Mutations in a minibinder designed against RaiA

The binder covered a largely helical surface of RaiA (YfiA), the stationary phase translation inhibitor and ribosome stability factor. One target helix presented a row of basic side chains, and another presented leucine, phenylalanine and arginine just after an acidic loop. All structures and binding effects described here are computed predictions, not measurements, and may be mistaken.

Target sequence: MKVEITGNNIDITPGIRERIEGKFKKLEAKRNLDIIGRHASVTKRANGKHKVEAYATIAGGKVVASAEQEDLFGAIREMYQKLERQLDKLQHKGEARRATHAQAPGVEEPEVELEEE

Starting binder, 69 residues: MSPLVRRILAAFDRAERRGIDDPLDELDRLIRRYGGPEARRLLRLASENPDKWMRGDPRAMLEDLARRA

The two are predicted to dock like this:
């Protein structure tokens, strides 16, 4: 797996690289998507916080996420969760548009109609 | 071994019996949840020693980090 990883004020050690690569592998394994581009950056700020940014390129577009925490591994985890959520939204939008909304063309009133009589 | 680390490991054992997706993420989350100066120090040591944290046995790595701290 190839991920371009850049460090700002921090060395990208094999451990950091393996962690970030592992997150992309898990993202691909749990999705039916072919990720064609993978980029991440890790910045250690002067205040001791770590910022982790990443983006993934797929055929249907690009998703971008970032997170910042004092804890490097927490920041990586949060970034991954955001990417996962964004990919889920892209997949569900494509599926919903393609497959199903034809069945329910006007079901917008169930809550309101009964409330005030 | 500090009382904090003992409590974190007990919580991790319970989580493992229920099933966890990523042991390092879970251990990191537990350390953050308990918080406090010792927990922040452990997270800092882990962040400064990523290759050690990634050696594949989260329990052993936490115990080692705590022993060094």
């Amino acid at each position: 797996m190839k991920v371009e990883i850049t460090g700002n004020n921090i060395d990208i050690t094999p451990g950091i690289r393996e962690r970030i690569e592992g997150k992309f592998k898990k993202l691909e394994a749990k999705r039916n998507l072919d990720i064609i581009g993978r980029h991440a950056s890790v910045t250690k700020r002067a205040n001791g916080k770590h910022k982790v940014e990443a983006y993934a390129t797929i055929a249907g577009g690009k998703v971008v996420a970032s997170a910042e925490q004092e804890d490097l591994f927490g920041a990586i985890r949060e970034m991954y969760q955001k990417l996962e959520r964004q990919l889920d939204k892209l997949q569900h939008k494509g599926e919903a548009r393609r497959a199903t909304h034809a069945q329910a063309p006007g079901v917008e009133e169930p809550e309101v109609e009964l409330e005030e009589e | 071994m500090s009382p904090l680390v003992r409590r974190i490991l007990a919580a991790f054992d319970r989580a493992e019996r229920r099933g966890i997706d990523d042991p390092l993420d879970e251990l990191d989350r537990l350390i953050r949840r308990y918080g406090g100066p010792e927990a922040r120090r452990l997270l800092r040591l882990a962040s400064e020693n990523p290759d050690k944290w990634m050696r594949g046995d989260p329990r052993a790595m936490l115990e080692d980090l705590a022993r060094r701290a």

Initially, binder D21, D22 and D25 formed salt bridges along the target's basic row of R19, K23, K26 and K30. Binder D28, P50 and W53 lay against target F73, while binder D51 and M54 met the region around target G15. Each variant was made from and compared with the reference, meaning the best design up to that point.

The first variant combined D25W and D28Y in helix 2 with R40Y in helix 3, and ranked far lower than the starting design. The original side chains had formed salt bridges: D25 with target R19 and K23, D28 with target R77, and R40 with target E70. Neutral aromatic rings cannot replace such pairs, which may explain why no reliable complex was predicted.

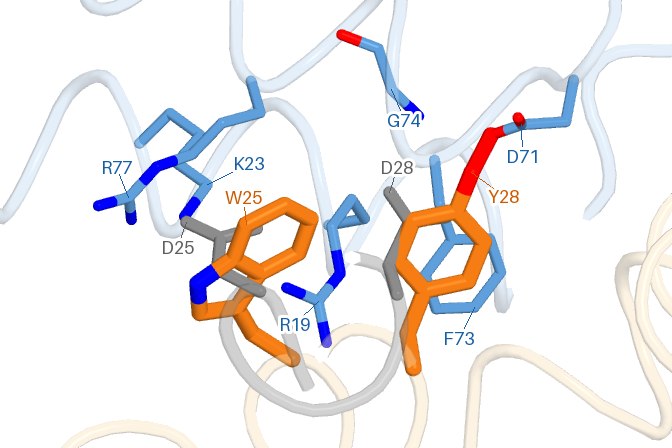
D28Y and D25W near target R19, K23, D71, F73 and R77, with old side chains in gray, new ones in orange and target residues in blue. Only one of the repeated predictions is pictured each time, with dashes for its possible hydrogen bonds; the text goes by what most predictions agree on, which may be fewer bonds.

Together, D28I, S47N and W53Y, in helices 2, 3 and 4, were computed to be strongly favorable. I28 gave up the salt bridge to target R77 but stayed against F73, and removed a negative charge near target D71. N47 kept serine's hydrogen bond to the target L72 backbone, added one to D71, and packed against D71 and F73. Y53 preserved aromatic contact with target F73, which binder A46 also reached as the pose shifted. Better enclosure of that ring and less repulsion probably both helped. This variant became the reference.

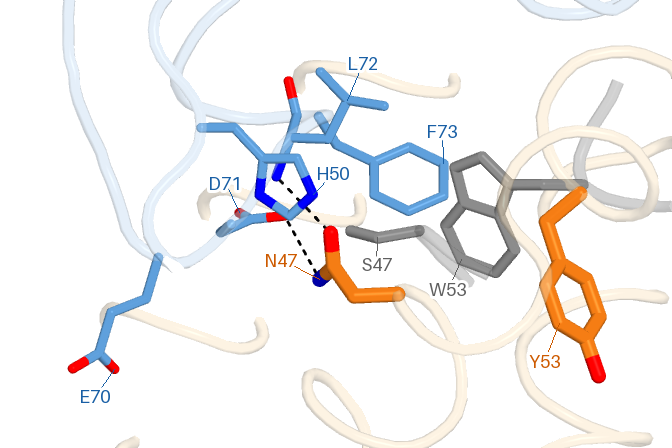
S47N and W53Y beside target D71, L72 and F73.

A variant carrying L9I, L24A and N47D, in helices 1, 2 and 3, ranked much lower. Position 9 had no lasting target contact. L24 had rested on target R19 and F73, which the shorter alanine scarcely reached. D47 hydrogen-bonded to the target backbone at L72 and F73, but lost the bond to D71 and placed a carboxylate beside that acid. Binder P50 also left target L72 and F73. Thinner packing and mismatched charge were plausible causes.

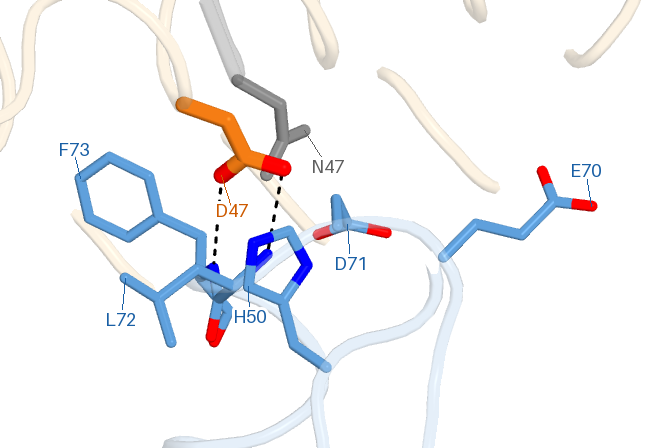
N47D beside target D71, L72 and F73.

L4A and R18E in helix 1, L45I in helix 3 and N49D in the following loop left the ranking essentially unchanged. None of these positions steadily touched the target before or after mutation. Binder D21 and D22 lost interactions with target K26 at no evident net cost, and the reference was kept.

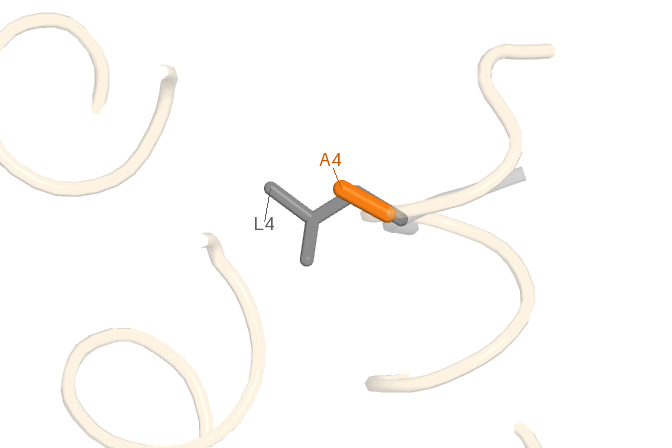
L4A, with no target residue close enough to be drawn.

With E16I in helix 1, N49D in the loop, and A60D and E63R in helix 5, the design ranked higher. Neither the old nor the new side chains made sustained target contact. Binder R55 gained packing against target E18, but the contacts did not clearly explain the improvement. All four mutations were carried forward.

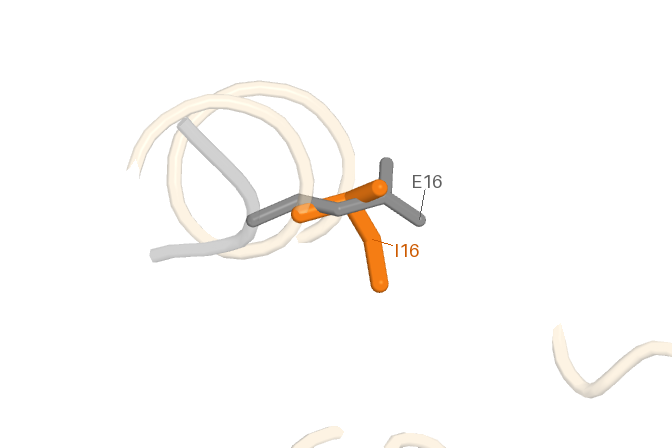
Binder mutation E16I, with no target residue close enough to be drawn.

The combination of D22W, in the loop before helix 2, with D25Q and N47M was computed to be highly unfavorable. Both aspartates had paired with target R19 and K23, and N47 had hydrogen-bonded to target D71 and the L72 backbone. The replacements removed both charges and the amide at position 47, a likely reason that the binder could no longer be placed with confidence.

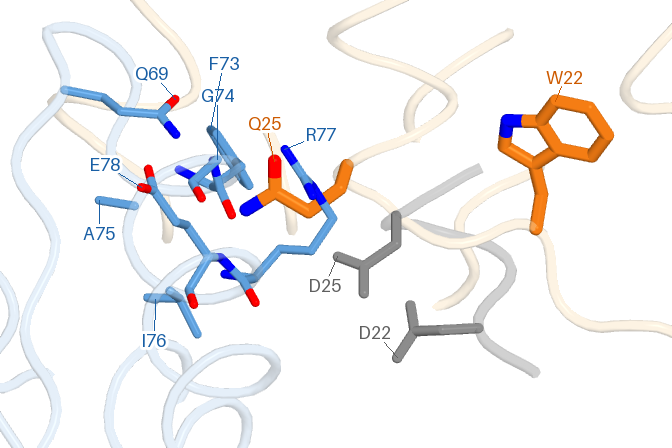
D25Q and D22W, overlaid on the reference pose, with target Q69, F73, R77 and E78.

Introducing R32H in helix 2 with P50Y and R55L in helix 4 lowered the ranking sharply. Position 32 stayed at the margin of the interface. Y50 retained proline's contacts with target L72 and F73, reached target I16 and hydrogen-bonded to target H50. L55 kept its packing but lost the salt bridge to target E18. Elsewhere, binder N47 lost its bond to target D71, and binder M61 left target F73. The bulky tyrosine may have disturbed its neighbors despite making new contacts itself.

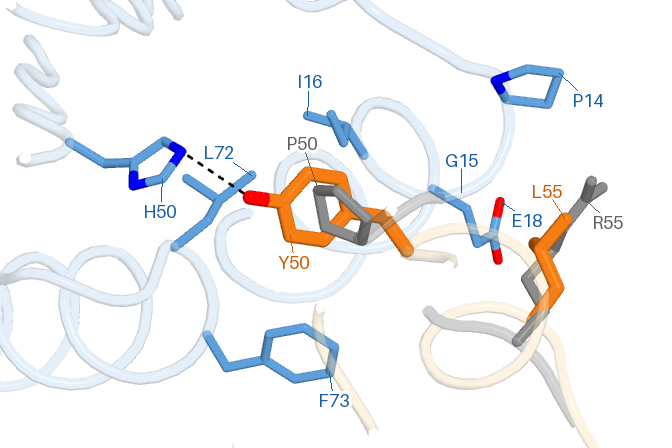
P50Y and R55L with target I16, E18, H50, L72 and F73.

The variant with D22R, D25N, R32E and M54S ranked far below the reference, and its binding mode was uncertain. M54, in helix 4, had nestled among target G15, I16, R19, L72 and F73, a space serine is probably too small to fill. The mutations at 22 and 25 also removed the acids facing target R19 and K23, reversing one charge. R32 had only grazed the target.

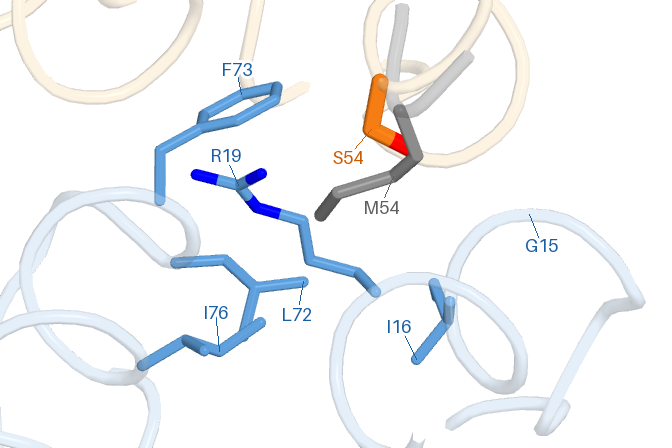
M54S, overlaid on the reference pose, among target G15, I16, R19, L72 and F73.

D22A, N47S and M54R were jointly computed to be very unfavorable, and yielded no dependable model of the complex. Alanine could not maintain the salt bridges of D22, and serine shortened the side chain that had reached target D71. Arginine at 54 would be expected to fit poorly in a largely nonpolar space bordered by target R19.

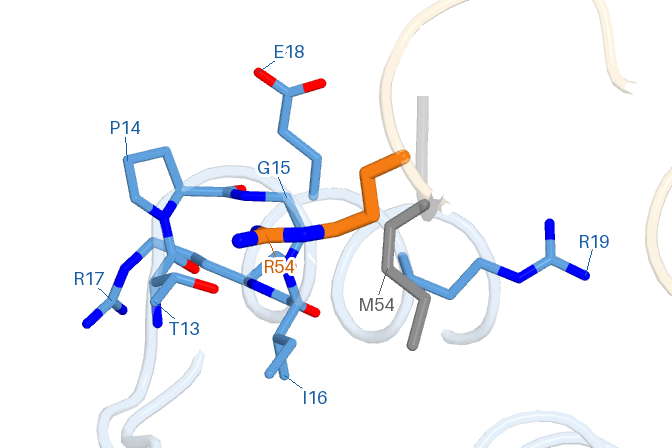
M54R, overlaid on the reference pose, near target G15, I16, E18 and R19.

The loop mutation D21E, together with D25N and M54L, ranked much lower. E21 formed a salt bridge with target K26, which D21 had hardly touched. N25, however, exchanged salt bridges to target R19 and K23 for a hydrogen bond to R19. The branched L54 kept most of methionine's contacts but missed target L72, and binder Y53 came away from target F73. Even these conservative changes seemed to sacrifice useful charge, shape or both.

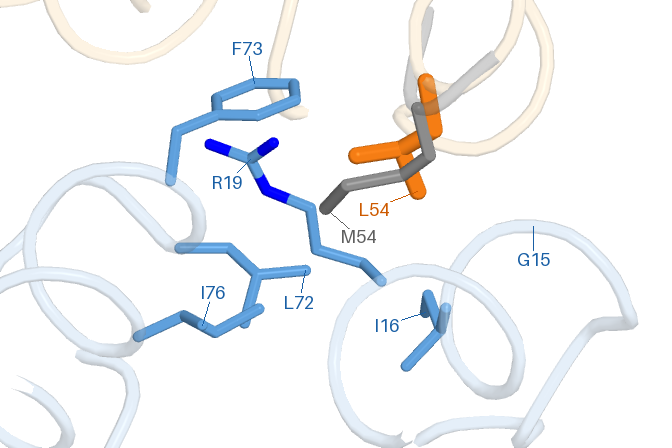
M54L among target G15, I16, R19, L72 and F73.

F12L and R18E in helix 1, combined with G56M in the loop after helix 4, were computed to be favorable. None of these positions engaged the target consistently in either design. Binder D21 gained a salt bridge to target K30, while binder R55 lost its interactions with target E18. That exchange offered no clear explanation, although an indirect effect on binder conformation was possible. The three mutations entered the reference.

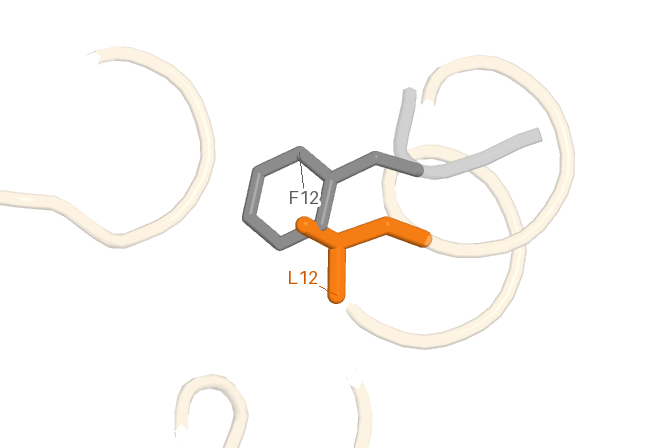
F12L, with no target residue close enough to be drawn.

A design bearing D22Y, L24D and R55N ranked far lower. Y22 traded salt bridges with target R19, K23 and K26 for packing against K26 and Y80 and a hydrogen bond to Y80. D24 took up salt bridges to target R19 and K23 but lost leucine's contact with F73. N55 moved from target G15 to a hydrogen bond with target E18. The new polar contacts apparently could not offset the loss of the loop acid and the nonpolar packing.

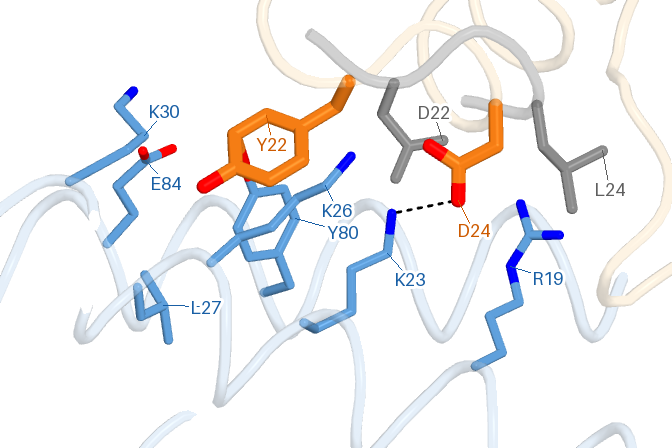
D22Y and L24D with target R19, K23, K26 and Y80.

For D25Q, I28T, Y53I and M54E, the computed effect was strongly unfavorable, and no trustworthy placement emerged. I28, Y53 and M54 had all lain against target F73, so smaller or more polar replacements probably eroded its hydrophobic surroundings. Glutamine at 25 also lacked the charge that had paired with target R19 and K23.

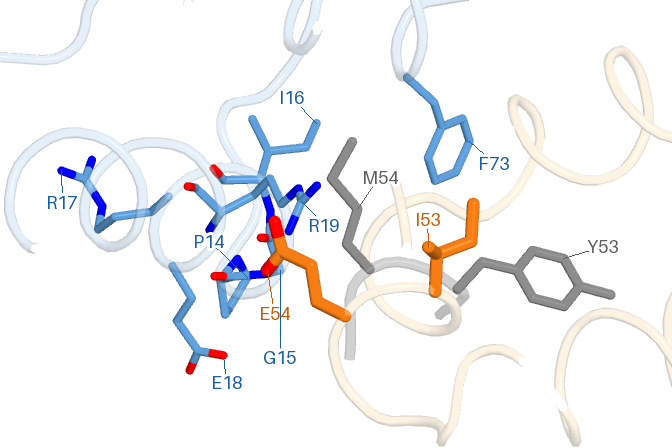
M54E and Y53I, overlaid on the reference pose, near target G15, I16, R19 and F73.

Combining D21E with A46G and N47S in helix 3 gave a lower ranking. E21 kept the salt bridge to target K30, but lost the one to K26 and approached the like-charged target E84. Without alanine's methyl group, G46 only brushed target F73, and S47 retained just the bond to the target L72 backbone. Binder P50 also left target F73. Looser packing around this ring may have outweighed a new salt bridge between binder R32 and target D71.

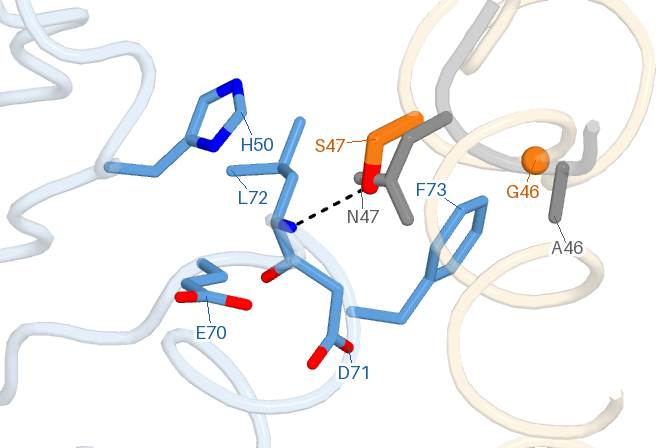
N47S and A46G beside target D71, L72 and F73.

The set I28H, L43N and N47T, across helices 2 and 3, ranked far below the reference. H28 stayed against target F73 and hydrogen-bonded to D71, while N43 met target D71 more closely than leucine had. T47 kept the backbone bond to target L72 but lost asparagine's contacts with D71 and F73. Reaching the target acid from other positions did not appear to substitute for the pairing of I28 and N47.

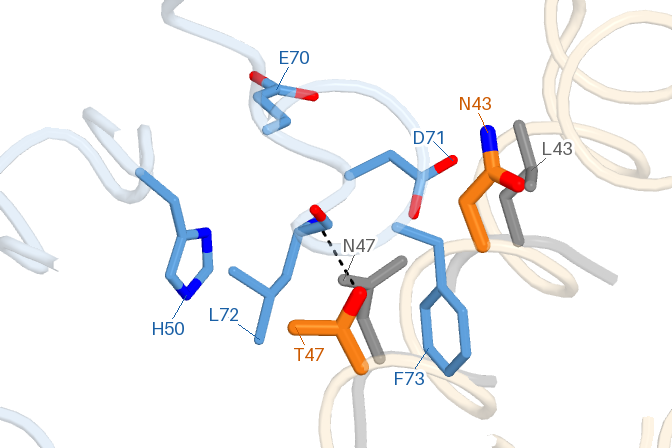
N47T and L43N beside target D71, L72 and F73.

D22P, D25G and R29V, in helix 2 and the preceding loop, were computed to be highly unfavorable, with the bound orientation left unresolved. Valine removed a positive charge near target R77, but any benefit was probably overwhelmed by loss of the aspartates that had paired with the target's basic row. Proline and glycine might also have altered the local backbone.

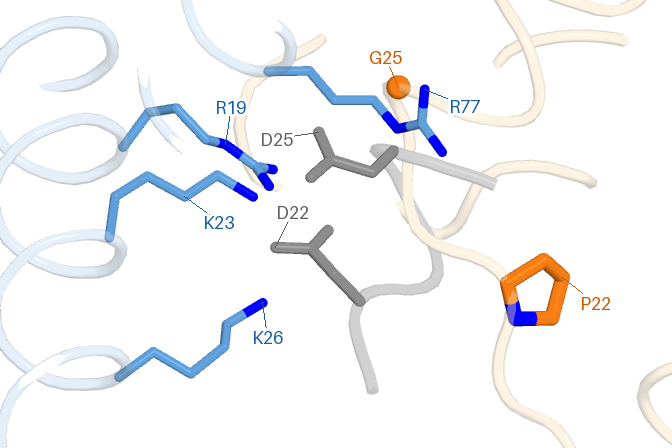
D25G and D22P with target R19, K23, K26 and R77.

The best design overall was the variant that added F12L, R18E and G56M to the previously retained D28I, S47N, W53Y, E16I, N49D, A60D and E63R. It ranked far higher than the starting binder, and its interface was predicted with confidence.

Final binder: MSPLVRRILAALDRAIREGIDDPLDELIRLIRRYGGPEARRLLRLANEDPDKYMRMDPRDMLRDLARRA

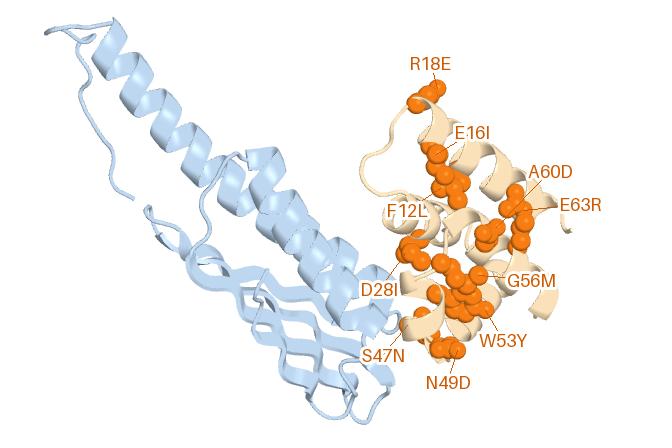
The final complex, with the target in pale blue, the binder in pale orange and side chains that differ from the start as orange spheres.

Because mutations always came in groups, the preferences of individual positions remain inferences. The predictions favored aspartates at binder positions 22 and 25, facing target R19 and K23, with binder D21 extending the acidic patch toward target K26 and K30. Around target F73 they favored a nonpolar lining of binder L24, I28, A46, P50, Y53 and M61, with a flexible methionine at 54 spanning target G15, I16, R19, L72 and F73. At binder position 47 they favored asparagine, which hydrogen-bonded to both target D71 and the L72 backbone. Some changes away from the interface also helped, for unclear reasons. The predictions argued against removing the charge at 22 or 25, replacing N47 or M54 even with similar residues, putting a bulky ring at 50, or making the lining around target F73 more polar, even where doing so created new hydrogen bonds or salt bridges.